Designing a minibinder for a TonB C-terminal domain-containing protein

The target is a TonB C-terminal domain-containing protein from Algoriphagus.

Target sequence: MNTAFDGKQVAQLIYEGNGNYSVIRNGENSPQQLEKNNFTPQLNASKEEWGKFFNRNFKVNGMRIKEDSQYALIAVLIDENGNRKEIEVANPHQVEDYFEQKALELILKWGDNYLPALDPFGNPIEKWLYIPLQFIR

Starting binder: LSPEEQRLADLRAFQSFMGYLVRDFYEALGRSGEEAAAVIEEYQRLFEERFGGSEFVDDFENLVRQLSEQLDDFNARQ

The two are predicted to dock like this:
């Protein structure tokens, strides 16, 4: 697979399976292995930091949820500087209104603490980040 | 549909697809790690069929990685 992101730069992107990629950039002789999430935005937090934030801030009254479970996928548009530009629920027809509201509130409370997506040349780009959230009775 | 309308429709189809993956994964995980793993494998097959080679590859693989980490955590506690 060949990908060009700039008329003066060329990268060859090779998918190696399990979300792993290699890239050969203009002027390089061999592939460099990339981590799975280089090409998508990320929460700027360790797993432990996110877990603490989630537990502290995700307040859902289960008595207001009709189903036994709820699954919201929150889409956040992250700009080249790591700031949240847009937020929406990606699966609105699959989520109760109450849970949708609580999921959005949580992600809005996270603020603007993201790492931007990178192109194969390492340049930050604007891209959606998808964050799954669940409630299980 | 105009090209812009088609791009939006494709995005909405992909987003809906990911929503079903999340639901099916967590429902399966509530039954067993093996069932949750099977959901991931089936959705990887479906993704390739419906969206293979698309602009959505990175986004899909990122979601799969997030769910796979949940599965690894689940299996480690068993």
């Amino acid at each position: 697979m060949n990908t060009a992101f700039d008329g003066k730069q060329v990268a060859q992107l090779i998918y190696e399976g399990n979300g792993n990629y290699s890239v050969i950039r203009n002027g390089e002789n061999s592939p460099q292995q990339l981590e799975k999430n280089n090409f998508t935005p990320q929460l700027n937090a360790s797993k432990e930091e996110w877990g603490k934030f989630f537990n502290r801030n995700f307040k859902v009254n289960g008595m207001r949820i009709k189903e036994d479970s709820q699954y919201a996928l929150i889409a956040v548009l992250i700009d080249e500087n790591g700031n949240r530009k847009e937020i929406e629920v990606a699966n609105p027809h699959q989520v109760e209104d109450y849970f949708e509201q609580k999921a959005l509130e949580l992600i809005l409370k996270w603020g603007d603490n993201y790492l931007p997506a990178l192109d194969p040349f390492g340049n930050p780009i604007e891209k959606w980040l998808y964050i799954p959230l669940q409630f299980i009775r | 549909l105009s090209p812009e309308e088609q791009r939006l429709a494709d995005l909405r189809a992909f987003q809906s697809f990911m929503g079903y993956l999340v639901r099916d994964f967590y429902e399966a995980l509530g039954r067993s790690g093996e069932e949750a793993a099977a959901v991931i494998e089936e959705y990887q097959r479906l993704f390739e069929e419906r969206f293979g080679g698309s602009e959505f590859v990175d986004d899909f693989e990122n979601l799969v990685r997030q769910l796979s980490e949940q599965l690894d955590d689940f299996n480690a506690r068993q």

All structures and binding changes described here are computed predictions, with nothing measured in the lab.

What does F14H do in the binder's first helix? The modelled interface deteriorates sharply. F14 only grazes target Y130, and histidine makes no steady target contact. Binder S16 also loses its backbone hydrogen bond to target Q94, and contacts with target F39 and N37 disappear, so phenylalanine may help hold the binder in shape. The starting design remains the template, the best design so far, on which each mutant is built.

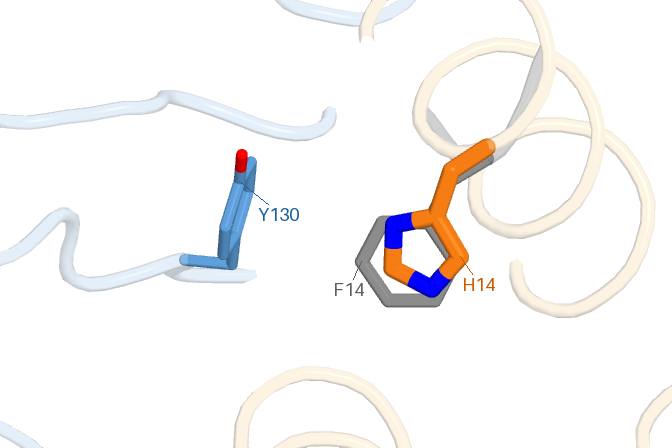
F14H beside target Y130, with the old side chain gray, the new one orange and target residues blue. Dashes in these pictures mark polar contacts in a single prediction; the text goes by what most predictions agree on, which may be fewer bonds.

How does E61Q, in the third helix, fare? It is predicted to be beneficial. Glutamate merely brushes target Y21, whereas glutamine lies against target Y15 and hydrogen bonds to it. A neutral amide, able to donate as well as accept hydrogen bonds, may suit this aromatic patch better than a charge. Meanwhile, binder V22 reaches target Y71, and the salt bridge to target K127 passes from binder D58 to D59. E61Q joins the template.

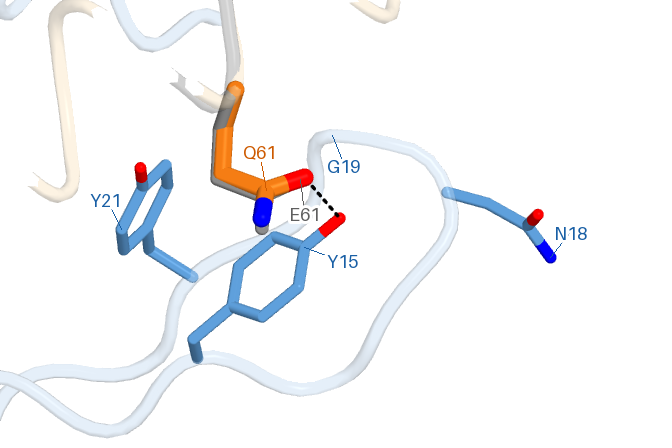
E61Q with target Y15 and Y21.

What about V22M in the first helix? The modelled interface deteriorates. Valine sits against target Y71 and P132, and methionine keeps both while adding A72 and L73. However, a hydrogen bond from binder S16 to target Q94 is lost, suggesting that the longer side chain nudges the helix out of place. V22 stays.

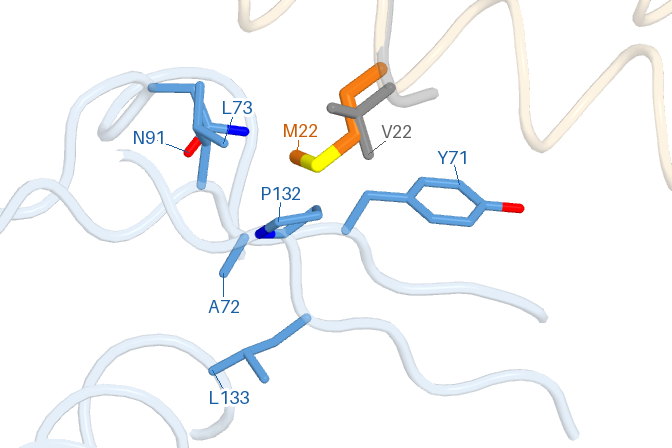
V22M among target Y71, A72, L73 and P132.

What happens with E27F, farther along that helix? This swap is predicted to be deleterious. Glutamate rests against target Y71, but phenylalanine finds no stable partner. Despite new contacts from the third helix, binder S16 again loses a hydrogen bond to target Q94. A flexible polar side chain seems to fit this spot better than a rigid ring, and E27 is kept.

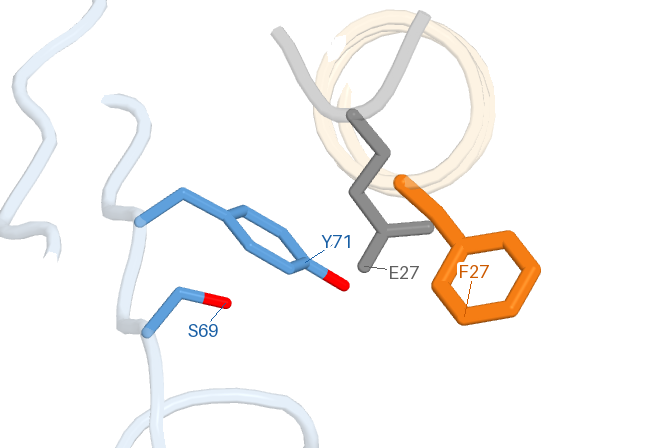
E27F near target S69 and Y71.

How does the first helix respond to Y20G? The modelled interface gets worse. Tyrosine leans on target Q94, which glycine can hardly reach, and hydrogen bonding between binder S16 and Q94 vanishes, as does the contact of binder V22 with target Y71. Losing the ring probably costs packing, and glycine may also loosen the helix. The template keeps Y20.

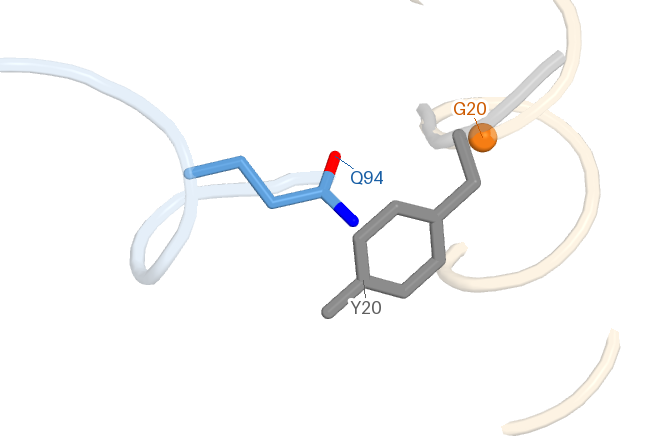
Y20G beside target Q94.

What is the effect of D73Y, late in the third helix? It is predicted to be neutral. Aspartate forms a salt bridge with target K47, while tyrosine has no lasting target contact. Binder E69 now lies against K47 and may compensate, or the bridge may simply contribute little. The swap is not adopted.

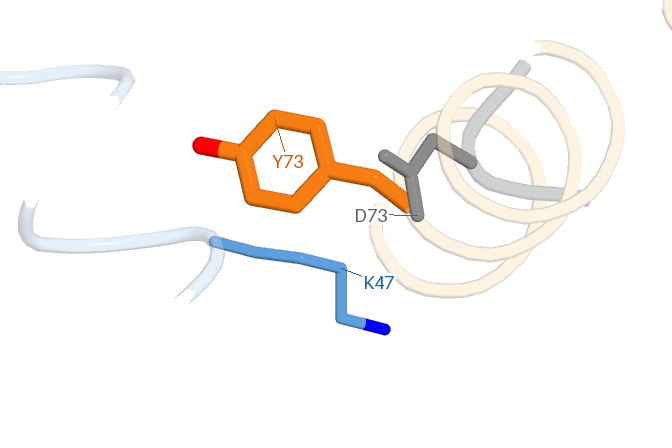
D73Y near target K47.

Where does Y26K, in the first helix, leave the design? The modelled interface deteriorates badly. Tyrosine covers target Y71, Q134 and I136. Lysine keeps Y71 and Q134, even hydrogen bonding to the latter, but gives up I136, and binder S16 no longer bonds to target Q94. A thin, charged chain is probably a poor substitute for a broad ring on these strand residues. Y26 remains.

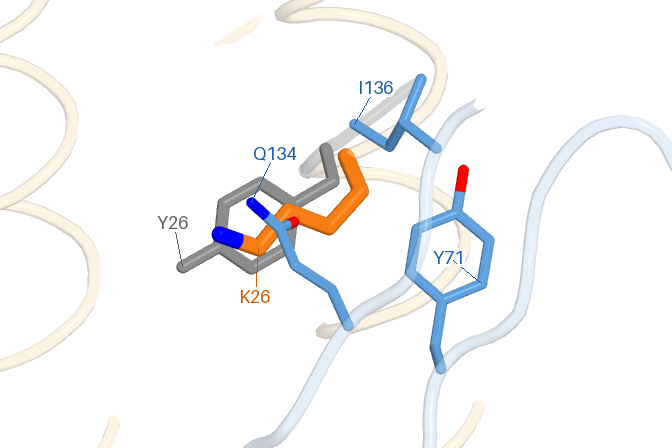
Y26K with target Y71, Q134 and I136.

And D73Q? The modelled interface is essentially unchanged. Glutamine gives up the salt bridge and only skims target K47, which binder E69 again contacts. Together with the tyrosine mutant, this suggests that the charge at position 73 is dispensable. With nothing gained, the template retains D73.

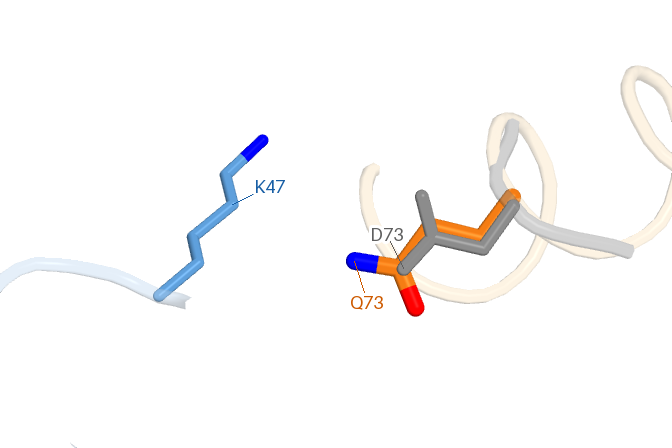
D73Q near target K47.

How does R23I play out in the first helix? It is predicted to be strongly deleterious. Arginine lies against target Y71, and isoleucine touches both Y71 and Q94. Yet binder S16 loses its hydrogen bonding to Q94 and binder V22 slips off Y71, while new third-helix contacts fail to rescue the design. The short, branched side chain may seat the helix differently from a long, flexible arginine. R23 is retained.

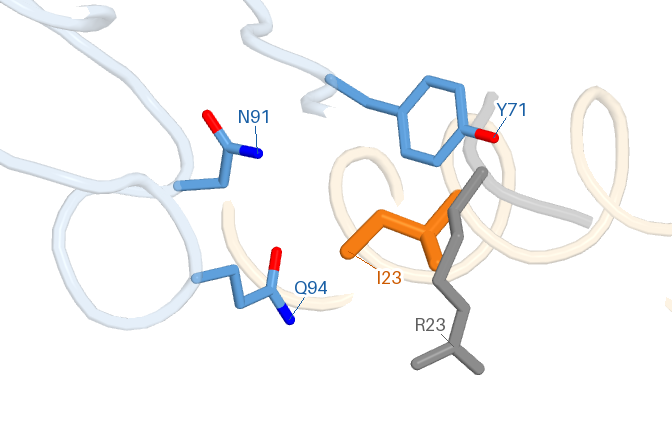
R23I with target Y71, N91 and Q94.

What comes of D58Q in the third helix? The prediction is neutral. Aspartate hydrogen bonds to target Y21 and touches F39, whereas glutamine rests against M1, Y21 and F39 without that bond. The wider packing may offset the loss, and the template stays as it is.

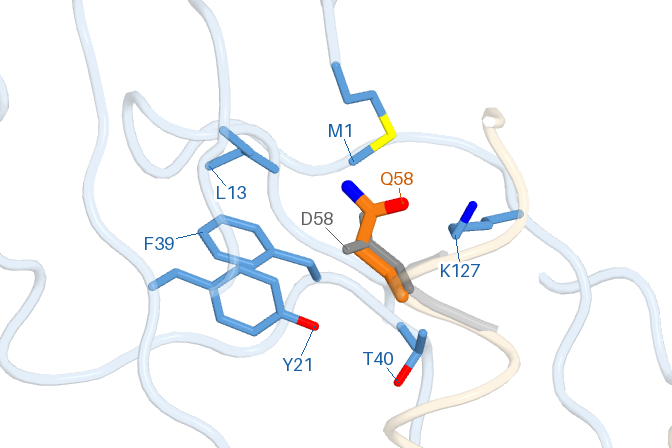
D58Q with target M1, Y21 and F39.

What does L11F do, early in the first helix? The modelled interface holds about level. Leucine scarcely meets target Y130, while phenylalanine settles against W128. Elsewhere, binder L63 gains target L73 and binder V22 loses target Y71. The new aromatic contact brings no net predicted benefit, so L11 stays.

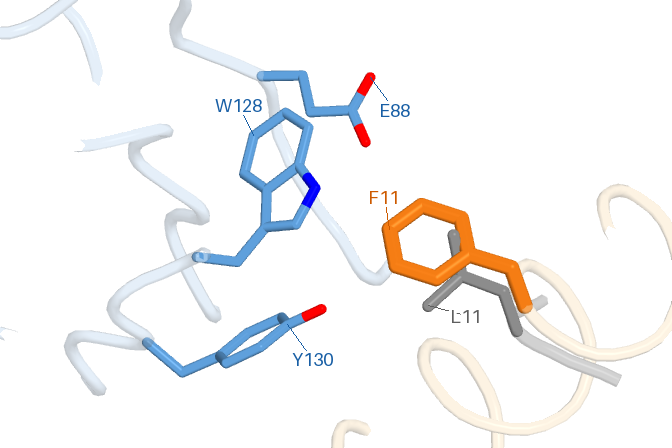
L11F near target W128 and Y130.

How about M18Q, in the middle of that helix? A large deterioration of the modelled interface follows. Methionine nestles against target L73 and Y130, but glutamine keeps only L73. Binder Q15 also loses its hydrogen bond to Y130, and binder V22 its contact with target Y71. The side chains are similar in length, so the likely problem is a polar amide in a hydrophobic site. M18 is kept.

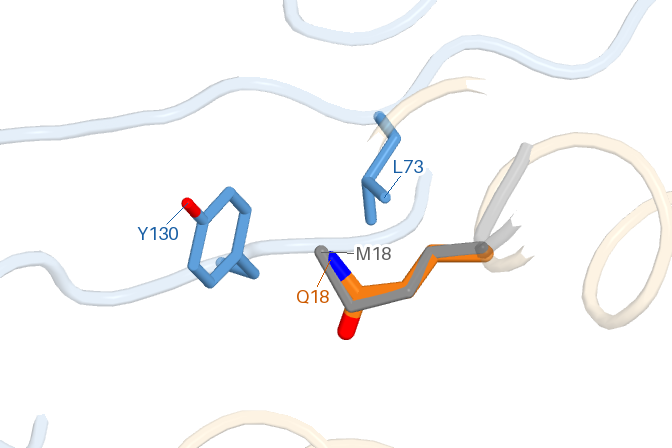
M18Q with target L73 and Y130.

What follows from E69Y in the third helix? The swap is predicted to be deleterious. Both glutamate and tyrosine make only glancing contact with target K47. Binder V22 loses target Y71, but that also happens in the neutral L11F mutant, so the contacts do not explain this result. E69 remains in the template.

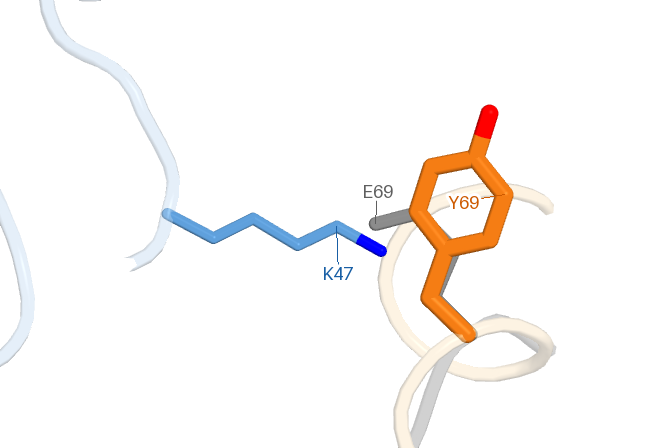
E69Y near target K47.

What happens with Q15R in the first helix? The modelled interface improves. Glutamine lies against target A90 and Y130 and hydrogen bonds to Y130. Arginine preserves all of this and adds a salt bridge with target E88, taking over from binder R12, while binder D58 regains its bridge to target K127. The gain plausibly comes from one long, positive side chain that can pack, donate a hydrogen bond and pair with the acid. Q15R joins E61Q in the template.

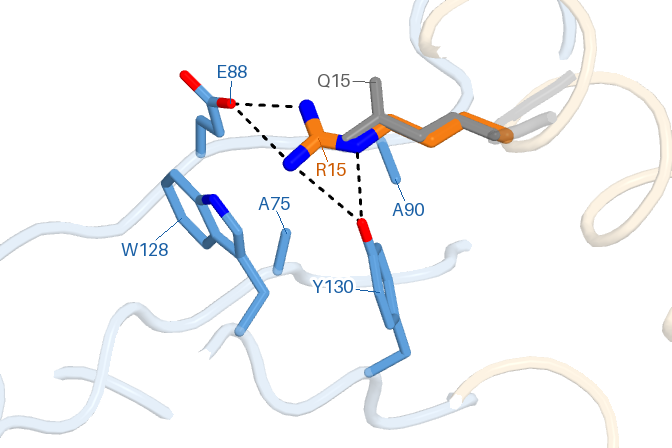
Q15R with target E88, A90 and Y130.

How does Y20W compare with this template? It is predicted to be neutral. Tryptophan leans on target Q94 just as tyrosine does, and binder V57 picks up a contact with target M1. Set beside the glycine mutant, this suggests that either ring supplies enough bulk. Y20 stays.

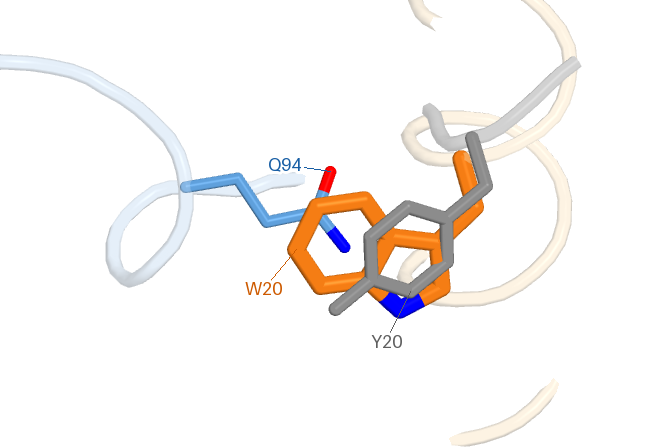
Y20W beside target Q94.

And what of D58S? The modelled interface hardly changes. Aspartate here hydrogen bonds to target Y21, touches F39 and forms a salt bridge with K127, while serine makes just a hydrogen bond to K127. As with glutamine, the position seems tolerant of another polar residue. The swap is not carried forward.

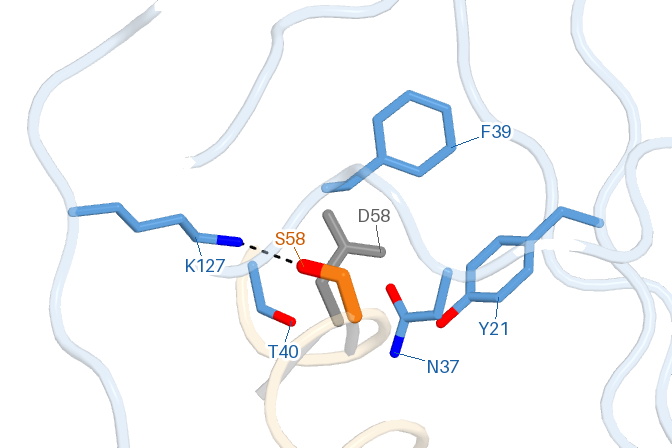
D58S with target Y21, F39 and K127.

The best design overall carries E61Q and Q15R. Its modelled interface is much better than the starting one and is predicted with confidence.

Final binder: LSPEEQRLADLRAFRSFMGYLVRDFYEALGRSGEEAAAVIEEYQRLFEERFGGSEFVDDFQNLVRQLSEQLDDFNARQ

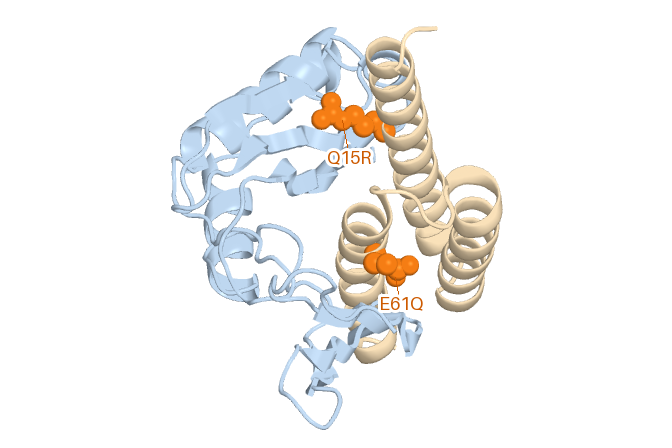
The final complex, with the target pale blue, the binder pale orange and the side chains changed by Q15R and E61Q as orange spheres.

The predictions favor a binder whose first helix lies closely along target L73, Y130, P132 and Y71. That means hydrophobic methionine at binder position 18, compact valine at 22, tyrosine at 26, and long, flexible R23 and E27 against target Y71. They also favor arginine at 15 to reach target E88, phenylalanine at 14 despite its slight contact, and an aromatic ring at 20 against target Q94. Hydrogen bonding from binder S16 to Q94 looks worth protecting, since every mutant that erodes it fares worse, although S16 itself is never swapped.

On the third helix, the predictions favor glutamine over glutamate at 61, though its contact with target Y15 is not among those seen in the final model, and glutamate over tyrosine at 69. Binder D59, N62, L63 and Q66 meet target K127, T40, P132 and Y130 respectively, but go untested. Positions 11, 58 and 73 tolerate the swaps tried. The changes to avoid are polar replacements at 14, 18 and 26, glycine at 20, and methionine at 22, isoleucine at 23 or phenylalanine at 27, where a larger or more hydrophobic side chain is predicted to do harm.